The target was the SEA domain of rat transmembrane protease serine 11G: KTHYYQASFWIPSIKYSSDLSEEQSKLQINLKQKINNEIDVIFQRSSLKHHYVKSQVVNFRPSNDGVKADILIKFQIPRKNADTLRSEADSILNKKLQSSQSFLKRDISLPYLREMNAAQ

The starting binder was an antibody Fv, made of heavy-chain and light-chain variable domains: VH: EVQLVQSGAEVKKPGSSVKVSCKASGGNFKNQIISWVRQAPGQGLEWMGAIIVYLDITNYAQKFQGRVTITADESTSTAYMELSSLRSEDTAVYYCARRLSGSYALAYWGQGTLVTVSS VL: NFMLTQPHSVSESPGKTVTISCTRSSGNIGDDSVQWYQQRPGSAPTTVIYENNKRPSGVPDRFSGSIDSSSNSASLTISGLKTEDEADYYCQSSDSSSQHLIFGGGTKLTVL

Folding the sequences together gives this model.
């Protein structure tokens, strides 16, 4: 019933700094909130709006030109509809994030959602 | 300031289960990611798994899949690790440790709980 | 998941410098941050290095960390060795694709 996916995003407009690993720093709090709000809007305005629950930033990593963010995304969907969930969610993200001016971009080294704890 | 306080030492018989608690104080418990790490006598640190409290998702090392259950109770700010089908090689000190949500560092460690499995 | 390999033991005299290596078996050492923990007998581990080369408050500046992409390894360097530095040291990294944490096997540092 519940599905969890990891997504990875690239944020070229932000330089990595150790403040991103410091709990409760202004940079970490603001960046997490901005990312969560964007993911919320993307899915809440999509065909998955009734199945999207919430997301959480779980890691920031340095990149040559920016920051990478790892995010876990939670969906609730009937089992009979679950077979296409990952591909539909990937399609929604790719479509919304393909603009050159987008704050988040898909991380090309991790270009697809990966389900966590699929054996659950 | 985050503190992690674990339950006391336990002596268990083979084939039984143990449940170790880890009470967190300081910070917002719902935003925490709690890992469990064990250390057998004279051995190294071994990651068992974690719970991402906000999402209520658990993640287990392959070695412990099927024997370990990690849970959290937000009302008491307490995480739990239960290990079943205990064997003598499960004799170890069990630590809880808090992972920061923006990194993979284990910044805060509990004091450890010795679990002894003997007949 | 990948493995992190550390030497089983290292030793050096007080006042000297020691380096403990941590070699990653697959993928790139720079893809995921490396942490170092110090553990004295009977105590919980404590962090001495995080994010490859950062020191928590209270850790002396004689502790330093680095990574080297050519050898695919991380290093913990302790200069001006003191007898109180005698402890076990563990490197730790992560597999971000699985959210698993990976520990090295540990290194026993003896100060003689």
């Amino acid at each position: 019933k519940t599905h969890y996916y990891q997504a990875s995003f690239w944020i070229p407009s932000i330089k990595y700094s150790s403040d991103l690993s410091e709990e409760q720093s202004k940079l970490q709090i603001n960046l997490k909130q901005k990312i969560n709000n964007e993911i919320d809007v993307i899915f809440q305005r999509s065909s998955l709006k009734h199945h999207y629950v919430k997301s959480q930033v779980v890691n920031f990593r340095p990149s040559n030109d920016g920051v990478k963010a790892d995010i876990l995304i939670k969906f609730q969907i009937p089992r009979k509809n679950a077979d296409t969930l990952r591909s539909e969610a990937d399609s929604i993200l790719n479509k919304k994030l393909q603009s050159s001016q987008s704050f988040l971009k898909r991380d090309i080294s991790l270009p697809y959602l990966r389900e966590m704890n699929a054996a659950q | 300031e985050v503190q992690l306080v674990q339950s006391g030492a336990e002596v268990k018989k083979p084939g039984s289960s143990v449940k170790v608690s880890c009470k967190a104080s300081g910070g917002n418990f719902k935003n925490q990611i709690i890992s469990w790490v064990r250390q057998a006598p004279g051995q190294g640190l071994e990651w068992m798994g974690a719970i991402i409290v906000y999402l209520d998702i658990t993640n287990y090392a392959q070695k412990f899949q099927g024997r370990v259950t990690i849970t959290a109770d937000e009302s008491t700010s307490t995480a739990y690790m239960e290990l079943s089908s205990l064997r003598s090689e499960d004799t170890a000190v069990y630590y809880c440790a808090r992972r920061l949500s923006g990194s993979y560092a284990l910044a805060y460690w509990g004091q450890g709980t010795l679990v002894t499995v003997s007949s | 998941n990948f493995m992190l390999t550390q030497p089983h033991s290292v030793s050096e005299s007080p006042g000297k410098t020691v380096t403990i290596s941590c070699t990653r078996s697959s993928g790139n050492i720079g893809d995921d941050s490396v942490q170092w923990y110090q553990q004295r007998p009977g105590s919980a581990p404590t962090t001495v290095i995080y994010e490859n080369n950062k020191r928590p408050s209270g850790v002396p500046d004689r502790f330093s960390g680095s990574i080297d992409s050519s050898s695919n390894s991380a290093s913990l360097t302790i200069s001006g060795l003191k007898t109180e530095d005698e402890a076990d040291y563990y490197c730790q990294s992560s597999d971000s694709s699985s959210q698993h944490l990976i520990f090295g096997g540990g290194t026993k540092l003896t100060v003689l």

The site centered on target strands carrying Tyr4, Lys54 to Arg61, and Leu72, with Met116 in a nearby loop. Heavy-chain CDR-H2 lay against Tyr4, Lys54, Gln56, Leu72 and Met116. CDR-H3 reached from the target backbone at Val58 and Phe60 to an acidic loop bearing Glu22 and Glu23, which the light chain also touched.

Residues are numbered sequentially along each chain, not by an antibody convention. All structures and binding changes were computed from predicted interfaces, and none was measured. Each variant was compared with the baseline, the best design up to that point.

## Variant 1: heavy-chain position 54

The variant carrying heavy-chain Tyr54 to Leu behaved in the model as a severely compromised binder. In CDR-H2, the tyrosine had rested against target Lys54 and Gln56 while its backbone hydrogen-bonded to that lysine. The leucine variant could not be placed reliably on the target, so its contacts offered no explanation.

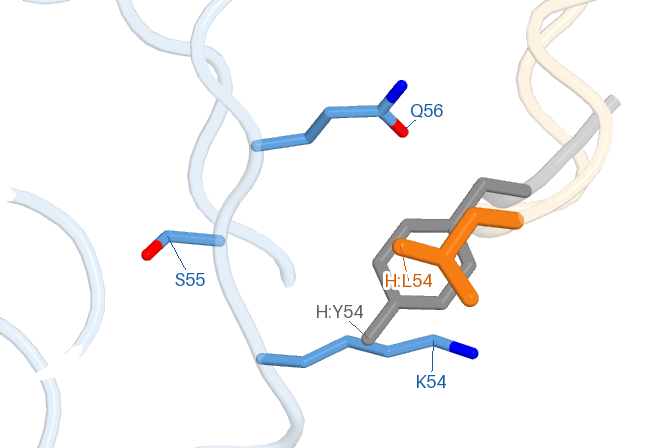
Heavy-chain Tyr54 to Leu, with the old side chain in gray, the new one in orange, and target Lys54, Ser55 and Gln56 in blue. Dashes in these pictures mark polar contacts in a single prediction; a bond that most other predictions lack is treated as absent in the text.

## Variant 2: heavy-chain position 57

The predicted effect of heavy-chain Ile57 to Arg was much weaker binding. This CDR-H2 isoleucine had lain against target Tyr4 and Met116. No dependable complex emerged with arginine, although a charged group would plausibly be ill suited to those aromatic and nonpolar neighbors.

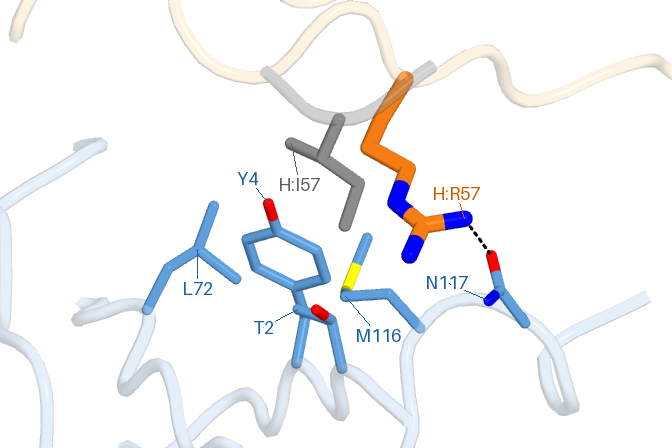
Heavy-chain Ile57 to Arg, with target Tyr4, Leu72 and Met116.

## Variant 3: heavy-chain position 54

For heavy-chain Tyr54 to Trp, the computed verdict was far poorer binding. Tryptophan is aromatic like tyrosine, but bulkier, and evidently a ring alone was not enough beside target Lys54 and Gln56. The binding geometry was too uncertain to say more, and the starting design remained the baseline.

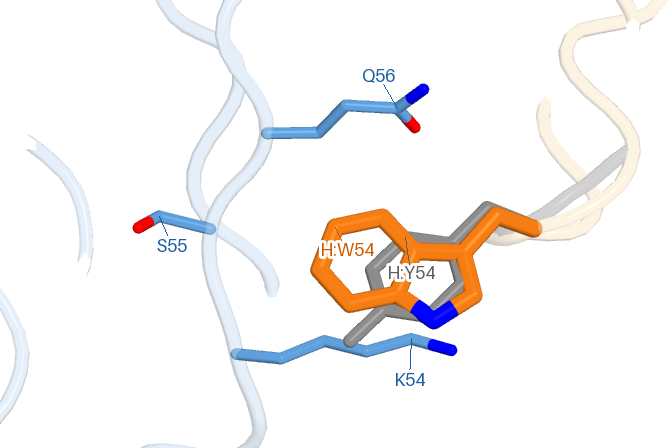
Heavy-chain Tyr54 to Trp, with target Lys54, Ser55 and Gln56.

## Variant 4: heavy-chain positions 57 and 100

The variant combining heavy-chain Ile57 to Val and Leu100 to Arg was modelled as a greatly improved binder. The smaller valine still touched target Tyr4 but, in this structure, not Met116. In CDR-H3, arginine lay against target Glu23 as leucine had, and neighboring Ser101 gained a backbone hydrogen bond to that glutamate.

A positive side chain plausibly suited the acidic loop better than a hydrophobic one, although no new salt bridge appeared. This comparison could not divide the credit between the mutations. Both were carried into the new baseline.

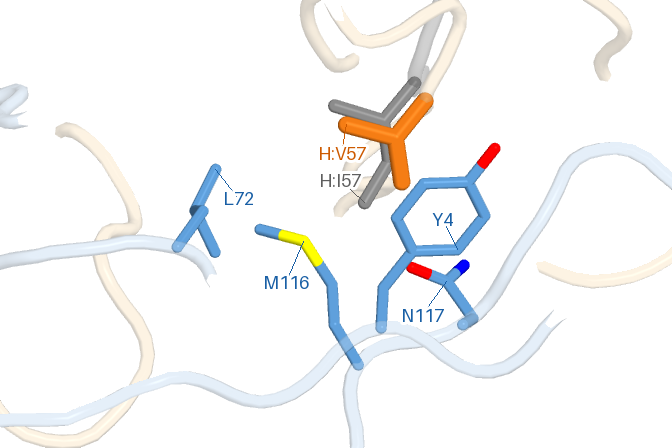
Heavy-chain Ile57 to Val, with target Tyr4, Leu72 and Met116.

## Variant 5: heavy-chain positions 54 and 104

The expected effect of heavy-chain Tyr54 to Gln together with Tyr104 to Arg was much weaker binding. Glutamine kept the backbone hydrogen bond to target Lys54 but no longer packed against it. In CDR-H3, Arg104 replaced a hydrogen bond to target Asp70 with a salt bridge, but also brought its charge close to target Arg61. Either lost packing or repulsion could have contributed, and neither mutation was kept.

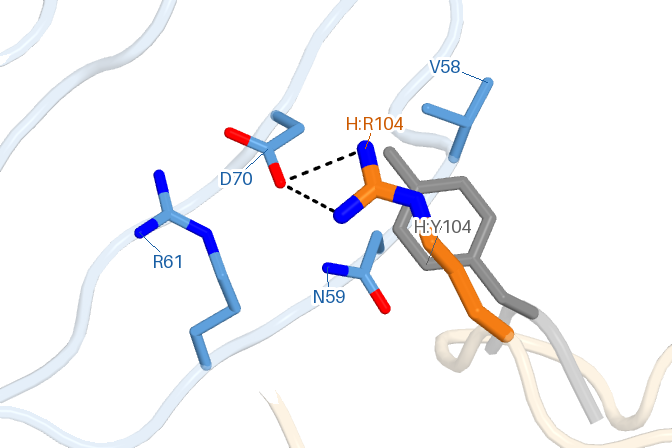
Heavy-chain Tyr104 to Arg, with target Asn59, Arg61 and Asp70.

## Variant 6: heavy-chain position 54

For heavy-chain Tyr54 to Leu, now made on the new baseline, the prediction was poorer binding. This time the complex could be interpreted. Leucine preserved the backbone hydrogen bond and the contact with target Gln56, but lost the packing against target Lys54. A flat ring may have covered the lysine's hydrocarbon stem better than a branched side chain could.

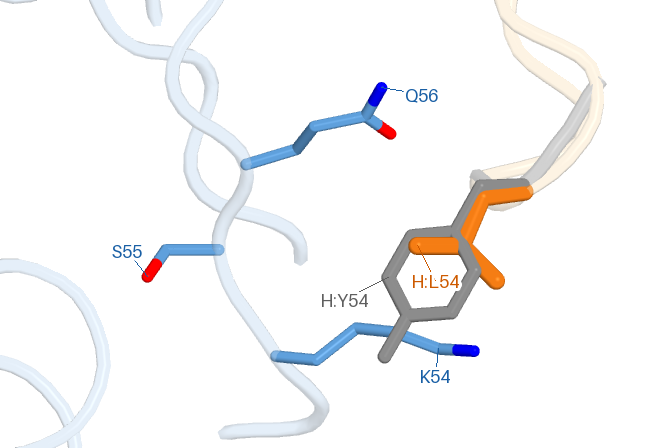
Heavy-chain Tyr54 to Leu, with target Lys54, Ser55 and Gln56.

## Variant 7: heavy-chain 52 and light-chain 96

The variant with heavy-chain Ile52 to Tyr and light-chain Ser96 to Asp behaved in the model much like the baseline. Tyrosine retained target Leu72 and also reached Val58, while nearby CDR-H2 backbone hydrogen bonds to target Tyr4 disappeared. In CDR-L3, aspartate gave up serine's hydrogen bonds to target Arg61 and Asp70, forming a salt bridge with Arg114 but approaching the like charge of Asp70. Gains and losses may have cancelled, and the baseline stood.

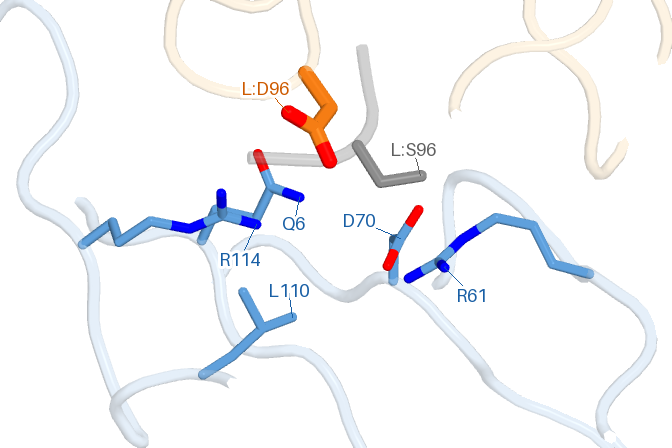
Light-chain Ser96 to Asp, with target Arg61, Asp70 and Arg114.

## Variant 8: light-chain position 54

Light-chain Lys54 to Arg probably weakened predicted binding, though the result was uncertain. This CDR-L2 lysine had hydrogen-bonded to target Ser21 and the backbone of Ser18, and formed a salt bridge with Glu22. Arginine merely rested against Ser18, so conserving the charge had not conserved the interactions. Lysine was retained.

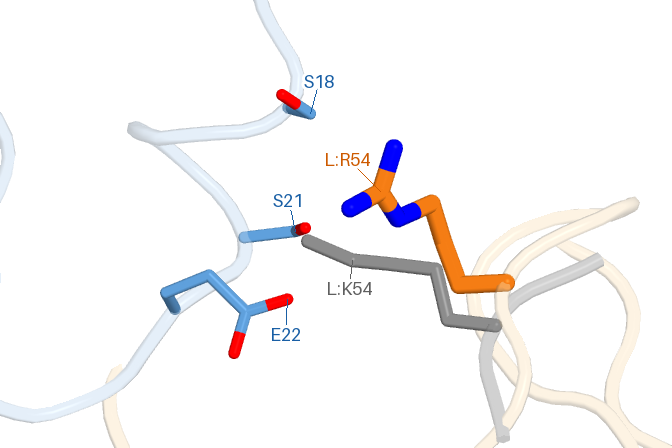
Light-chain Lys54 to Arg, with target Ser18, Ser21 and Glu22.

## Variant 9: light-chain positions 30 and 54

For light-chain Gly30 to Ile combined with Lys54 to Arg, the computed verdict was essentially unchanged binding. Position 30, in CDR-L1, only grazed target Pro62 with either residue. Here arginine did form the salt bridge with target Glu22, along with a hydrogen bond to Ser18, which may explain why the pair was tolerated. The contacts did not reveal why arginine settled differently, and neither mutation was adopted.

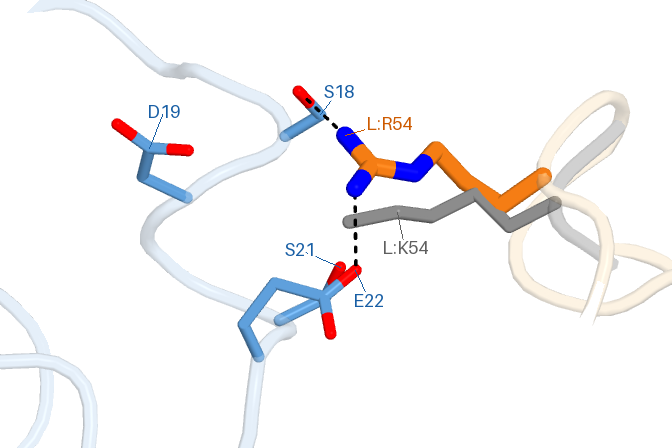
Light-chain Lys54 to Arg, with target Ser18, Asp19, Ser21 and Glu22.

## Variant 10: heavy-chain position 54

The variant with heavy-chain Tyr54 to Gln alone was modelled as a severely compromised binder. The backbone hydrogen bond survived, but packing against target Lys54 and Gln56 vanished, and the new amide made no hydrogen bond in return. This mutation could therefore have accounted for the loss in variant 5, leaving the effect of heavy-chain Arg104 unresolved.

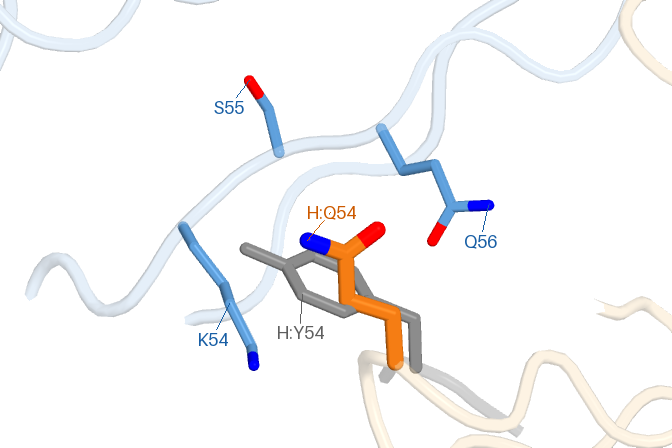
Heavy-chain Tyr54 to Gln, with target Lys54, Ser55 and Gln56.

## Variant 11: light-chain position 54

The predicted effect of light-chain Lys54 to Tyr was weaker binding. Tyrosine leaned on target Ser18 but reproduced neither lysine's hydrogen bonds nor its salt bridge with Glu22. Together with the arginine variants, this suggested that pairing a positive charge with target Glu22 mattered. The baseline was unchanged.

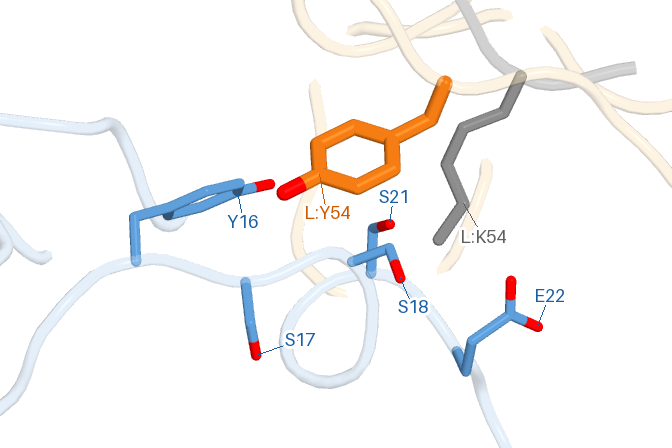
Light-chain Lys54 to Tyr, with target Ser18, Ser21 and Glu22.

## Variant 12: light-chain position 50

For light-chain Tyr50 to Arg, the prediction was improved binding. This framework tyrosine had hydrogen-bonded to target Glu22, and arginine turned that contact into a salt bridge. Light-chain Lys54 lost its hydrogen bonds to target Ser18 and Ser21, but the new charge pair apparently outweighed them. Arg50 joined the baseline.

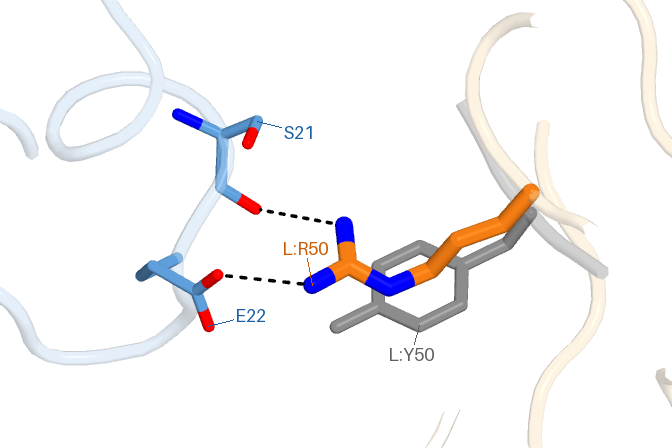
Light-chain Tyr50 to Arg, with target Ser21 and Glu22.

## Variant 13: heavy-chain position 57

The variant with heavy-chain Val57 to Ile, restoring the starting residue, behaved in the model as a compromised binder. In the current baseline, valine touched target Tyr4 and Met116. Isoleucine added Ala118, but CDR-H3 lost contacts with target Glu23, Gln28 and Asn59, perhaps because accommodating its shape shifted the antibody. Valine stayed, and the result suggested that it had contributed to the gain in variant 4.

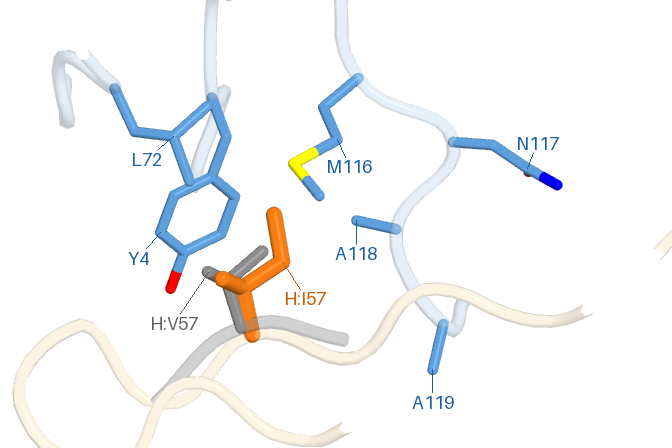
Heavy-chain Val57 to Ile, with target Tyr4, Met116 and Ala118.

## Variant 14: heavy-chain positions 52 and 101

The expected effect of heavy-chain Ile52 to Thr together with Ser101 to Leu was weaker binding. Threonine preserved the contact with target Leu72. Leucine kept the backbone interactions at position 101 but, lacking a hydroxyl, lost the side-chain hydrogen bonds to Gln28 and Lys32 on the target helix. That loss was a plausible cause, though neither mutation was tested alone. Both were discarded.

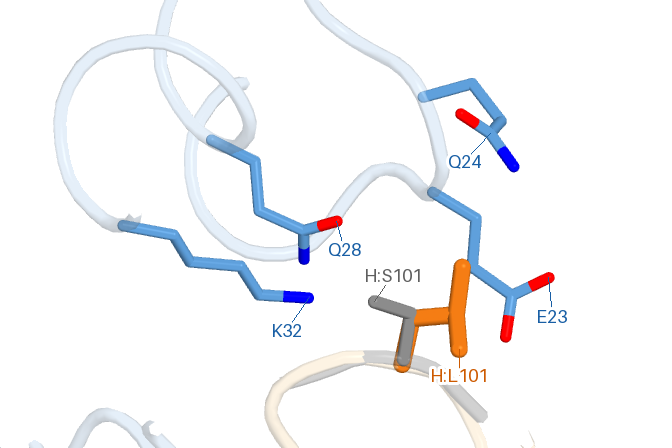
Heavy-chain Ser101 to Leu, with target Glu23, Gln28 and Lys32.

## Variant 15: light-chain position 96

For light-chain Ser96 to Tyr, computed binding was about the same. Tyrosine stayed against target Arg61 and exchanged serine's hydrogen bonds to Arg61 and Asp70 for a hydrogen bond to Ser109 and packing against Leu110. The trade appeared roughly even, and serine remained.

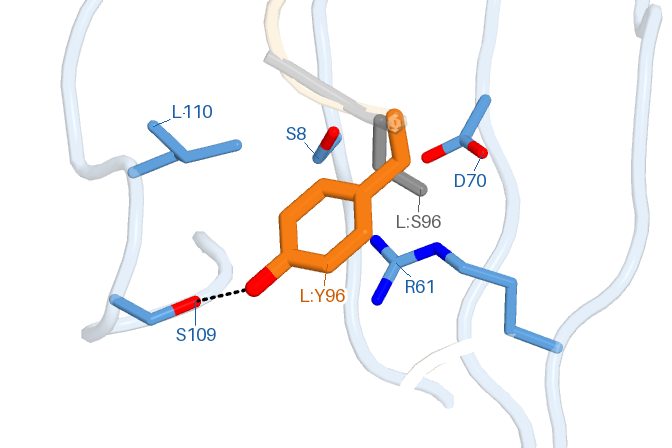
Light-chain Ser96 to Tyr, with target Arg61, Asp70, Ser109 and Leu110.

## Variant 16: heavy-chain position 54

The variant with heavy-chain Tyr54 to Asn was modelled as roughly equivalent to the baseline. Asparagine lost the ring's packing, but its side chain hydrogen-bonded to target Lys54 and Gln56, which the longer glutamine had not done on an earlier baseline. Well-placed polar contacts could apparently substitute for packing here. With no clear gain, tyrosine was kept.

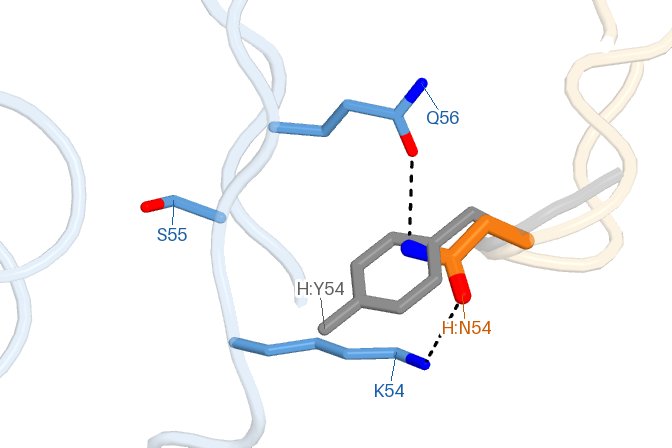
Heavy-chain Tyr54 to Asn, with target Lys54, Ser55 and Gln56.

## Variant 17: heavy-chain position 58

Heavy-chain Thr58 to Asp was predicted to leave binding neither clearly stronger nor weaker. This CDR-H2 threonine had only brushed target Met116 and Asn117. Aspartate gained a backbone hydrogen bond to Asn117 but found no partner for its charge, while contacts elsewhere came and went. The position seemed peripheral, and the mutation was not kept.

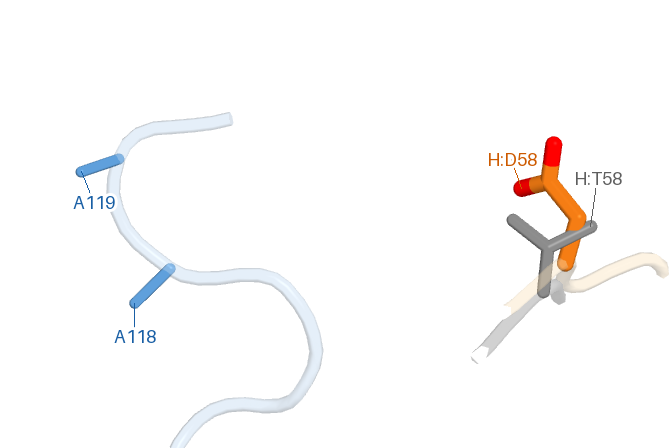
Heavy-chain Thr58 to Asp, with target Ala118 and Ala119.

## Variant 18: heavy-chain position 57

For heavy-chain Val57 to Tyr, the computed verdict was improved binding. The ring retained target Tyr4 and Met116 and extended to Leu72 and Ala118. CDR-L3 also gained hydrogen bonds to target Gln6, although some heavy-chain packing was lost elsewhere. Because isoleucine and arginine had fared poorly, size alone was an unlikely explanation, and a flat, uncharged ring probably fitted this largely nonpolar patch better. Tyr57 entered the baseline.

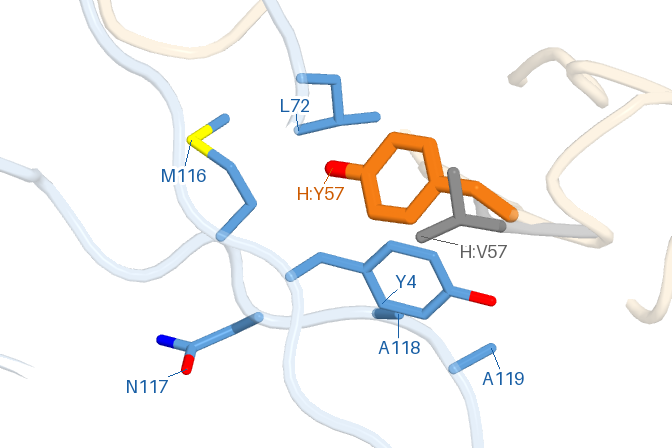
Heavy-chain Val57 to Tyr, with target Tyr4, Leu72, Met116 and Ala118.

## Variant 19: heavy-chain position 104

The variant with heavy-chain Tyr104 to Phe behaved in the model about as well as the baseline. Either ring lay against target Asn59. The tyrosine hydroxyl had no hydrogen-bonding partner on the target in this baseline, which probably explained why removing it mattered little. Tyrosine was retained.

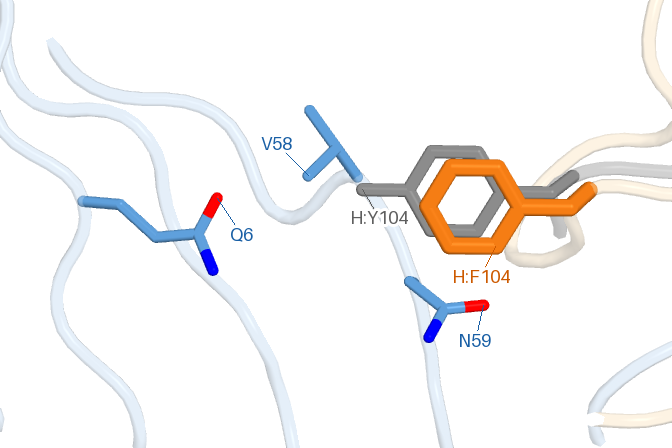
Heavy-chain Tyr104 to Phe, with target Gln6, Val58 and Asn59.

## The resulting design

The best design overall was variant 18: VH: EVQLVQSGAEVKKPGSSVKVSCKASGGNFKNQIISWVRQAPGQGLEWMGAIIVYLDYTNYAQKFQGRVTITADESTSTAYMELSSLRSEDTAVYYCARRRSGSYALAYWGQGTLVTVSS VL: NFMLTQPHSVSESPGKTVTISCTRSSGNIGDDSVQWYQQRPGSAPTTVIRENNKRPSGVPDRFSGSIDSSSNSASLTISGLKTEDEADYYCQSSDSSSQHLIFGGGTKLTVL

It differed from the start by heavy-chain Ile57 to Tyr, heavy-chain Leu100 to Arg and light-chain Tyr50 to Arg. Its predicted binding was far better than that of the starting design, and its interface was modelled with confidence.

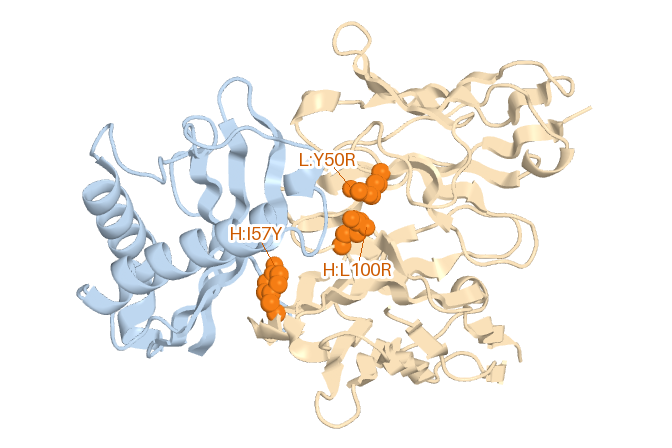
The final complex, with the target in pale blue, the binder in pale orange, and side chains that differ from the start as orange spheres.

## What the target wanted from a binder

At the target's acidic loop, the predictions favored positive charge. Light-chain Arg50 paired with Glu22, and heavy-chain Arg98 with Glu23. Heavy-chain Arg100 lay alongside, although its own contribution was never isolated. Nearby, the small hydroxyl side chain of heavy-chain Ser101 appeared well suited to target Gln28 and Lys32.

On the strands, the predictions favored an aromatic ring at heavy-chain position 57, spanning target Tyr4 and Leu72 and the adjacent Met116 and Ala118. Heavy-chain position 54 needed a side chain that engaged both target Lys54 and Gln56, whether by tyrosine's packing or asparagine's hydrogen bonds. Heavy-chain Leu55, Arg99 and Gly102 also contacted the strands but were never varied. Heavy-chain position 58 and light-chain position 96 tolerated the substitutions tried, and heavy-chain position 104 accepted phenylalanine.

The predictions argued against leucine, glutamine or tryptophan at heavy-chain position 54, arginine or isoleucine at heavy-chain position 57, and light-chain mutations that removed a salt bridge to target Glu22. Added contacts alone did not ensure better predicted binding, which seemed to depend on matching the local shape and charge at little cost to the rest of the interface.